Engineer: The target is an Immunity protein 35 domain-containing protein from Acinetobacter gyllenbergii: MKNISLDTAKEIIETKLTKISKESGEKCVIASIHELKDDRWIFGYNTEAFIKYNKISHCLAGNIPFFVSKTGELRHLTNDEYNSFLKKEN

The starting design is a 93-residue minibinder: NPPKTPDDLVLQLVQKLDRWIRERDMSPVYIIIQIDGPGPDGSFTLELKNVTDDRVEPITRAIEDILRELGASISPPEDYAWDVKLPDQSPSN

The predicted pose of the binder on its target:
Amino acid sequence: MKNISLDTAKEIIETKLTKISKESGEKCVIASIHELKDDRWIFGYNTEAFIKYNKISHCLAGNIPFFVSKTGELRHLTNDEYNSFLKKEN
Amino acid sequence: NPPKTPDDLVLQLVQKLDRWIRERDMSPVYIIIQIDGPGPDGSFTLELKNVTDDRVEPITRAIEDILRELGASISPPEDYAWDVKLPDQSPSN
């Protein structure tokens, strides 16, 4: 059984972001990628307007990051995971 | 640091709102906060977009509480929008 590649993980996230973009009415993009050990990832995302053009008034609220497992399972971080992630990245 | 511009206010609001949402296990939501203005009197409109989520009502109450905590003056909301004035700024000397 093979672990997925980063490129495959990005495709999974980009498919999800297309749905979020349609739902929110704003194009959403990957904002950050954090590779964990064992081929796991945390993906941050926000609107293209905010990320690319620094349009603060287009910032998403409530956009907790995604986790992608080594087998391609997609979910949001839990609150505990996100709090731990914020502490490590500081 | 009290917000000095509408953009600064939105940034601080989003940070506090994200924490409020996480504490209540309401994640994820995909609400966009937009600003229009300021007008001639220095006030601006803060409006929520993508408000079809059933959880939007408690989120609007949280936004009002956070805006007041940040020192902003707000009108009662109409159609998920507020007229907002930043807190008074005095020169620091």
């Amino acid at each position: 059984m093979k672990n997925i590649s980063l490129d495959t993980a990005k495709e999974i996230i980009e498919t999800k972001l297309t749905k979020i973009s349609k739902e929110s009415g704003e194009k959403c993009v990957i904002a950050s990628i954090h590779e964990l050990k064992d081929d796991r990832w945390i993906f941050g995302y926000n609107t293209e307007a905010f990320i690319k053009y620094n349009k603060i008034s287009h910032c998403l609220a409530g956009n907790i990051p995604f986790f992608v497992s080594k087998t391609g399972e997609l979910r949001h971080l839990t609150n505990d995971e996100y709090n731990s992630f914020l502490k490590k990245e500081n | 640091n009290p917000p000095k511009t509408p953009d600064d206010l939105v940034l601080q609001l989003v940070q506090k709102l994200d924490r409020w949402i996480r504490e209540r296990d309401m994640s994820p939501v995909y609400i966009i906060i937009q600003i229009d203005g300021p007008g001639p009197d220095g006030s601006f409109t803060l409006e929520l977009k993508n408000v079809t989520d059933d959880r939007v009502e408690p989120i609007t109450r949280a936004i009002e509480d956070i805006l007041r905590e940040l020192g902003a003056s707000i009108s009662p909301p109409e159609d998920y929008a507020w007229d907002v004035k930043l807190p008074d700024q005095s020169p620091s000397n």

Where do they meet?

Analyst: The binder's first helix runs past target I56, G62, N79 and Y82. A binder loop pairs with the backbone of target A61 and G62, and the following strand lies against target S57, H58 and L60. All structures and binding effects here are computed rather than measured.

Engineer: Take Y to K at position 30. The binder's loop tyrosine rests on target I20 and Y45 and hydrogen-bonds to H76.

Analyst: That is predicted to be harmful. No reliable bound structure emerges, so the cause is uncertain, though a positive charge may be unwelcome here.

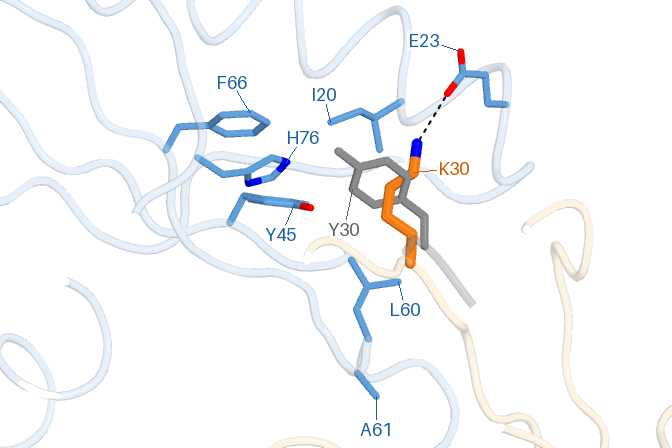
Y to K at position 30 near target I20, Y45 and H76, with the old side chain gray, the new one orange and target residues blue. These views use one predicted model apiece and draw its polar contacts as dashes; the text goes by what most predictions agree on, which may be fewer bonds.

Engineer: What about R to K at position 22, Y to M at 30 and I to M at 31? Binder R22 touches target I64, N79 and Y82, and I31 bonds backbone to backbone with target A61.

Analyst: The combination is predicted to be harmful, and its placement is uncertain. Three interface residues change, so none can be singled out.

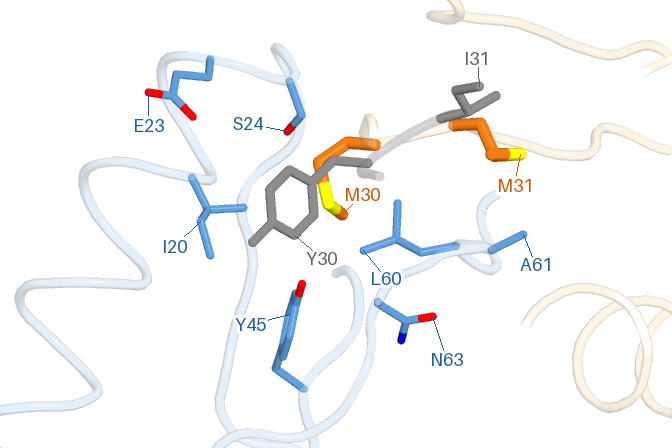
Y to M at position 30 and I to M at 31, near target I20, Y45 and A61.

Engineer: And D to L at position 7, I to M at 31 and I to Y at 33? Binder D7 leans on target I56, I31 pairs with A61, and I33 grazes S57 to C59 and A61.

Analyst: Again the predicted effect is harmful, with no dependable model of the complex to show why.

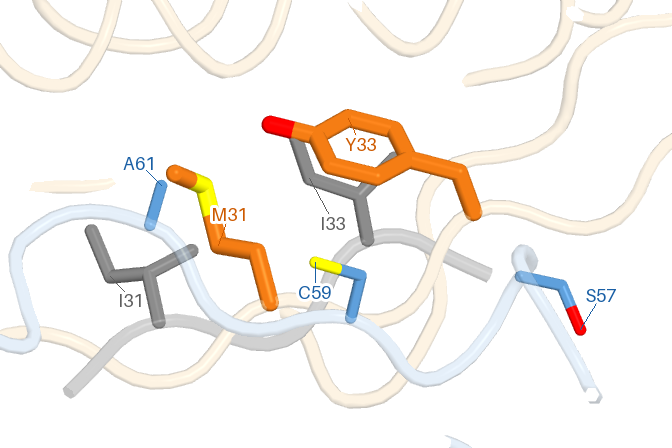
I to M at position 31 and I to Y at 33, near target S57, C59 and A61.

Engineer: Consider I to L at position 35, a strand residue against target S57.

Analyst: It is predicted to be harmless but no better, so the parent stays. Leucine, similarly sized and nonpolar, keeps the contact, and binder L11 reaches target F50.

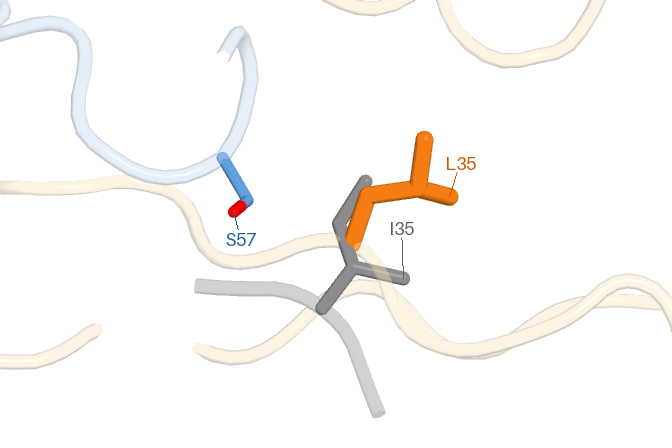
I to L at position 35, beside target S57.

Engineer: How does D to S at position 18 fare? This helix aspartate hydrogen-bonds to the backbone of target G62.

Analyst: The prediction is neutral. Serine keeps that bond, though binder I32 loses target H58. A hydrogen-bonding group apparently suffices without the charge.

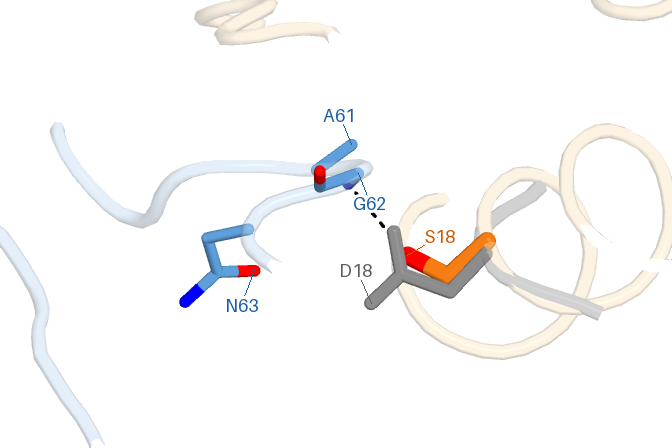
D to S at position 18, near target A61, G62 and N63.

Engineer: Take R to F at position 22, Y to W at 30 and I to L at 31, the residues facing target Y82, Y45 and A61 respectively.

Analyst: Together they are predicted to be harmful. The binder has no trustworthy placement, and the blame cannot be divided.

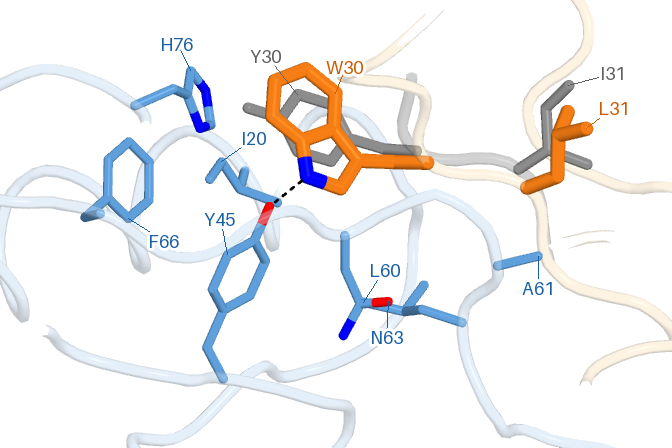
Y to W at position 30 and I to L at 31, near target I20, Y45 and A61.

Engineer: What of Q to S at position 34, where the strand only brushes target S57 and H58?

Analyst: Predicted binding is essentially unchanged. Serine still skims S57, and there was probably little to lose.

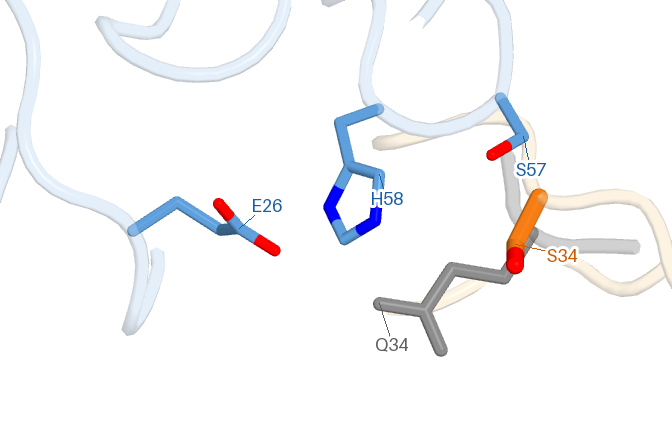
Q to S at position 34, near target E26, S57 and H58.

Engineer: Consider Y to E at position 30, replacing the ring that meets target I20, Y45 and H76.

Analyst: This is predicted to be helpful and becomes the parent. Glutamate keeps I20 and Y45, adds L60, and hydrogen-bonds to Y45 instead of H76. Binder P28 gains target I64, and binder V29 gains a backbone bond to target N63. The slimmer side chain may let the loop settle closer. Since lysine fares poorly, the carboxylate, a hydrogen-bond acceptor, probably matters too.

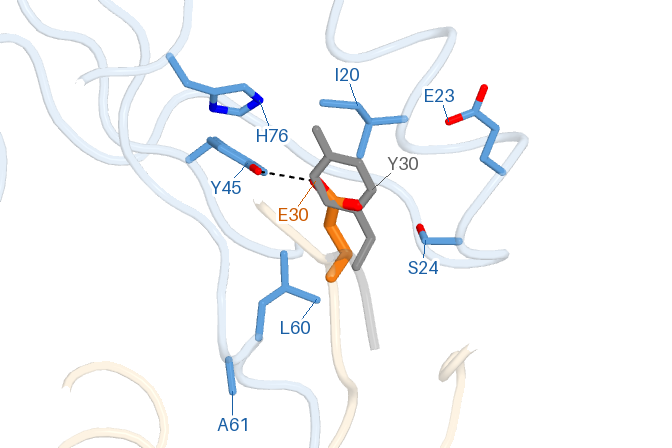
Y to E at position 30, near target I20, Y45, L60 and H76.

Engineer: And I to A at position 31? In this parent, the isoleucine both touches target A61 and bonds to its backbone.

Analyst: The edit is predicted to be harmless, without a gain. The packing goes, as does binder R22's against target N79, but the backbone bond survives and is probably what counts.

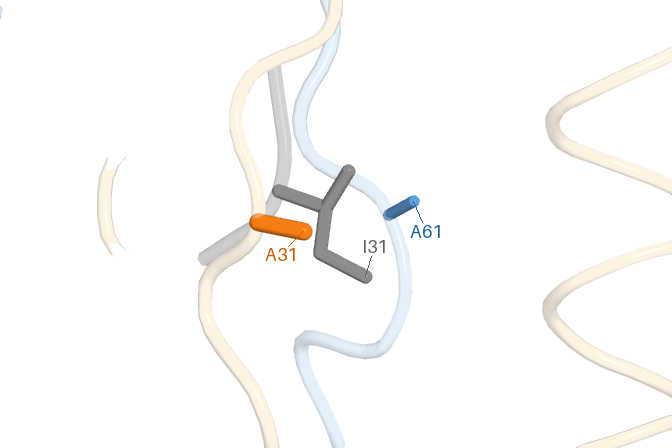
I to A at position 31, beside target A61.

Engineer: What about I to L at position 31, against the same A61?

Analyst: That also comes out neutral in the predictions. Leucine keeps both contacts, a like-for-like exchange. Binder R22 shifts its packing from target N79 to L86, and binder M26 bonds to N79.

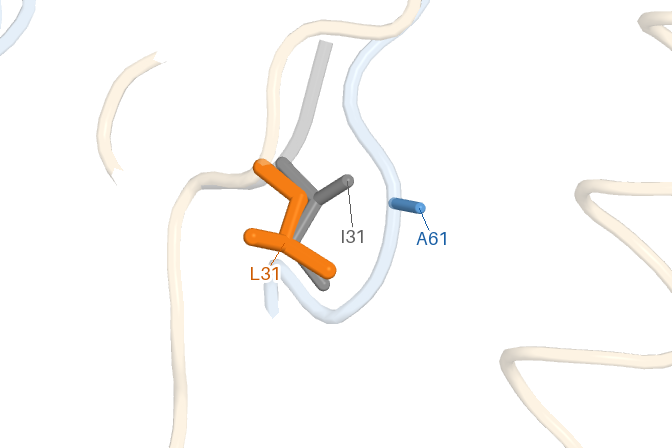
I to L at position 31, beside target A61.

Engineer: Take I to L at position 33, which lightly touches target S57, H58 and C59.

Analyst: No real change is predicted. Leucine grazes only S57, suggesting this side chain offers the target little.

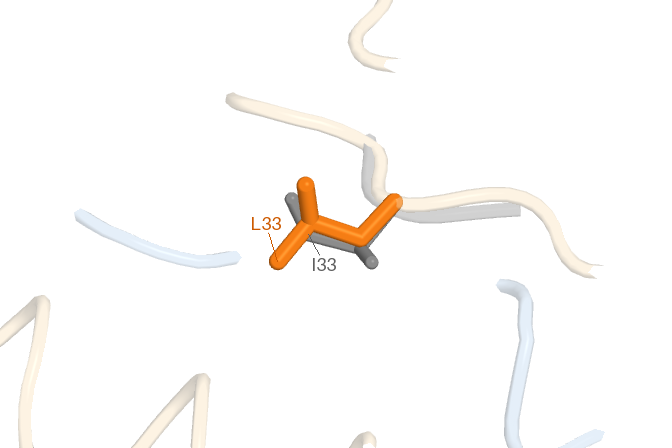
I to L at position 33, with no target residue near enough to draw.

Engineer: And S to T at position 43, a loop residue without lasting target contact?

Analyst: It is predicted to be harmless, and the parent stands. Threonine makes no stable contact either.

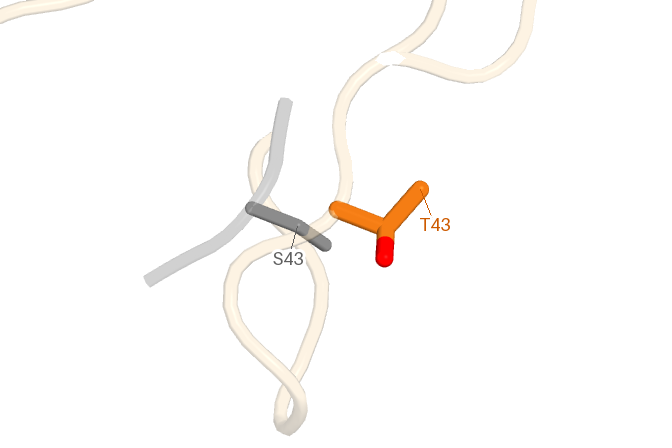
S to T at position 43, with no target residue close by.

Engineer: Consider R to H at position 22. The arginine now lies against target N79 and Y82 and hydrogen-bonds to N83.

Analyst: The variant is predicted to be harmful. Histidine keeps the packing and bonds to N79, but loses N83. Arginine's reach and charge may better suit this target helix.

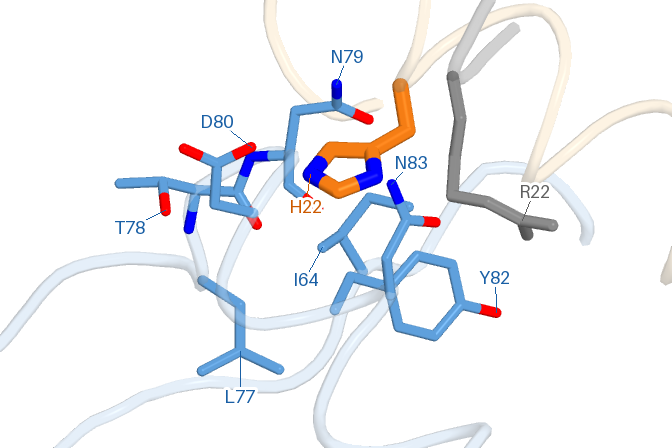
R to H at position 22, near target N79, Y82 and N83.

Engineer: What about S to G at position 27, I to L at 33 and S to G at 90? Neither serine holds a target contact in this parent, and I33 only skims S57 to C59.

Analyst: The set is predicted to be helpful, and all three carry forward. Binder G27 brushes target G62 and I64, L33 grazes S57, and G90 has no steady partner. Binder L17, R22 and I32 gain target A61, L86 and L60 respectively, while V10 loses I56 and R22 its packing on N79. The leucine alone is neutral, which points to a glycine or the combination. Flexibility at 27 might help seat the loop, but no variant isolates it.

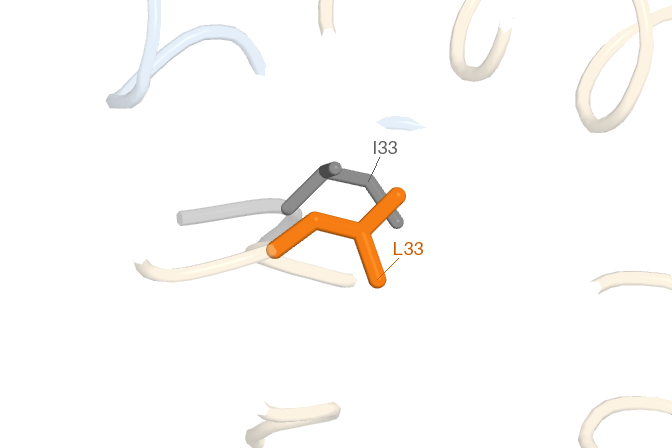
I to L at position 33, with no target residue within drawing range.

Engineer: Take D to A at position 18, the aspartate bonded to target G62.

Analyst: That is predicted to be very harmful. Alanine hardly reaches G62, and binder N50 loses its bond to target S24. Serine keeps the G62 bond and is tolerated, so that bond is likely the key.

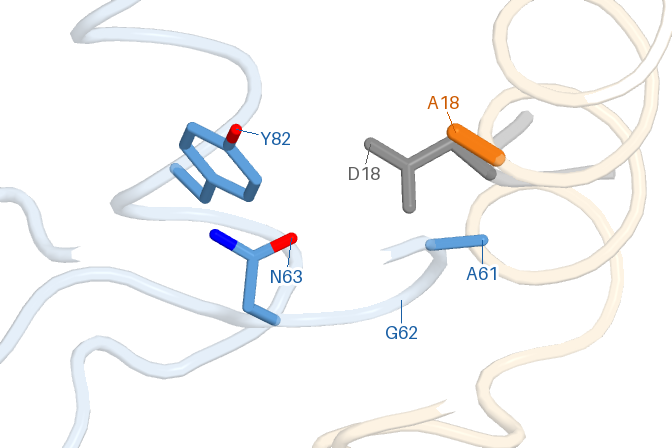
D to A at position 18, near target G62 and N63.

Engineer: And D to W at position 7, resting on target I56?

Analyst: The predicted effect is harmful. Tryptophan still lies against I56, so the contacts do not explain the loss.

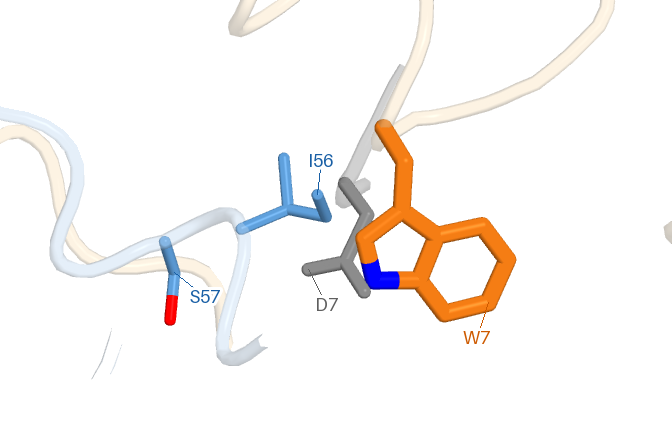
D to W at position 7, near target I56 and S57.

Engineer: How about I to T at position 32, a strand residue against target E26 and L60?

Analyst: Threonine is predicted to be helpful, giving a new parent. It keeps L60 and trades E26 for H58, although binder N50 loses its bond to target S24. A smaller, polar side chain that still favors a strand may suit this partly polar patch.

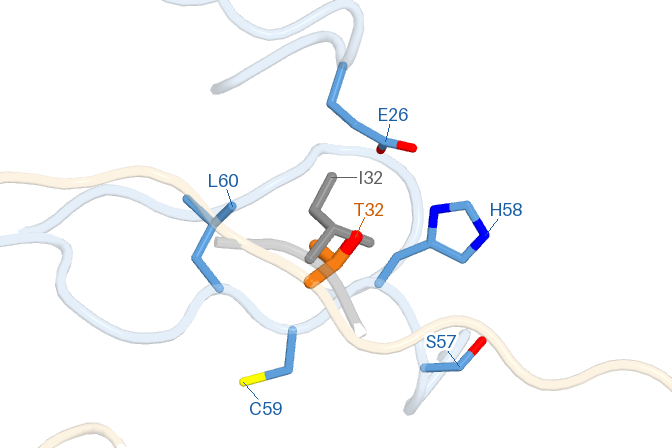
I to T at position 32, near target E26, H58 and L60.

Engineer: And I to T at position 31, which touches and backbone-bonds to target A61?

Analyst: Here threonine is predicted to be harmful. It keeps the bond but loses the packing, even as binder V14, I21 and Q34 gain contacts with target C59, A61 and S57. Alanine loses that packing harmlessly in an earlier parent, so the hydroxyl may be the problem.

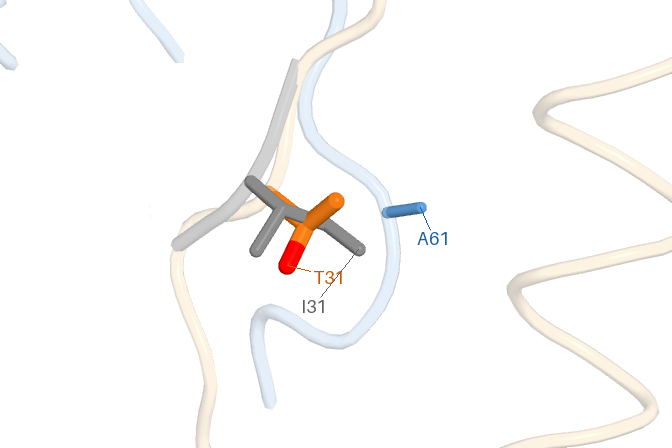
I to T at position 31, beside target A61.

Engineer: Which design comes out best?

Analyst: The one with S to G at position 27, Y to E at 30, I to T at 32, I to L at 33 and S to G at 90. It is predicted to be far better than the start, with a confidently modelled interface: NPPKTPDDLVLQLVQKLDRWIRERDMGPVEITLQIDGPGPDGSFTLELKNVTDDRVEPITRAIEDILRELGASISPPEDYAWDVKLPDQGPSN

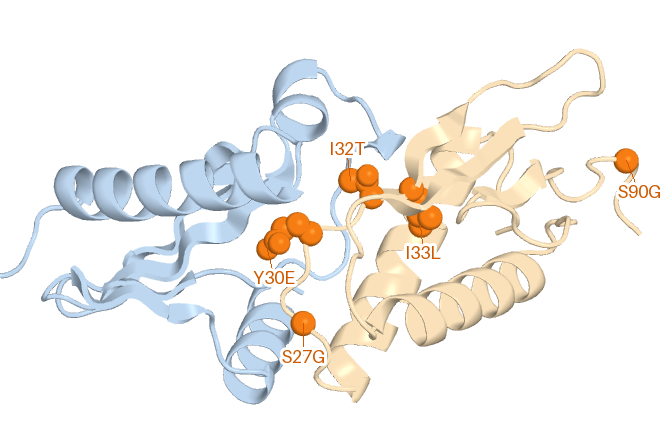
The final complex, with the target pale blue, the binder pale orange and the changed side chains as orange spheres.

Engineer: What does this target want from a binder?

Analyst: The predictions favor a loop whose positions 29 and 31 pair with the backbone of target A61 to N63. They favor glutamate at 30 against target Y45, a nonpolar side chain at 31, and threonine at 32 against target H58 and L60. On the binder's helix, they favor aspartate or serine at 18 to hydrogen-bond with target G62, and arginine at 22 to reach Y82, N83 and L86. Positions 33, 34, 35 and 43 tolerate the modest edits tried. They disfavor lysine at 30, threonine at 31, histidine at 22, tryptophan at 7 and, especially, losing the hydrogen bond at 18.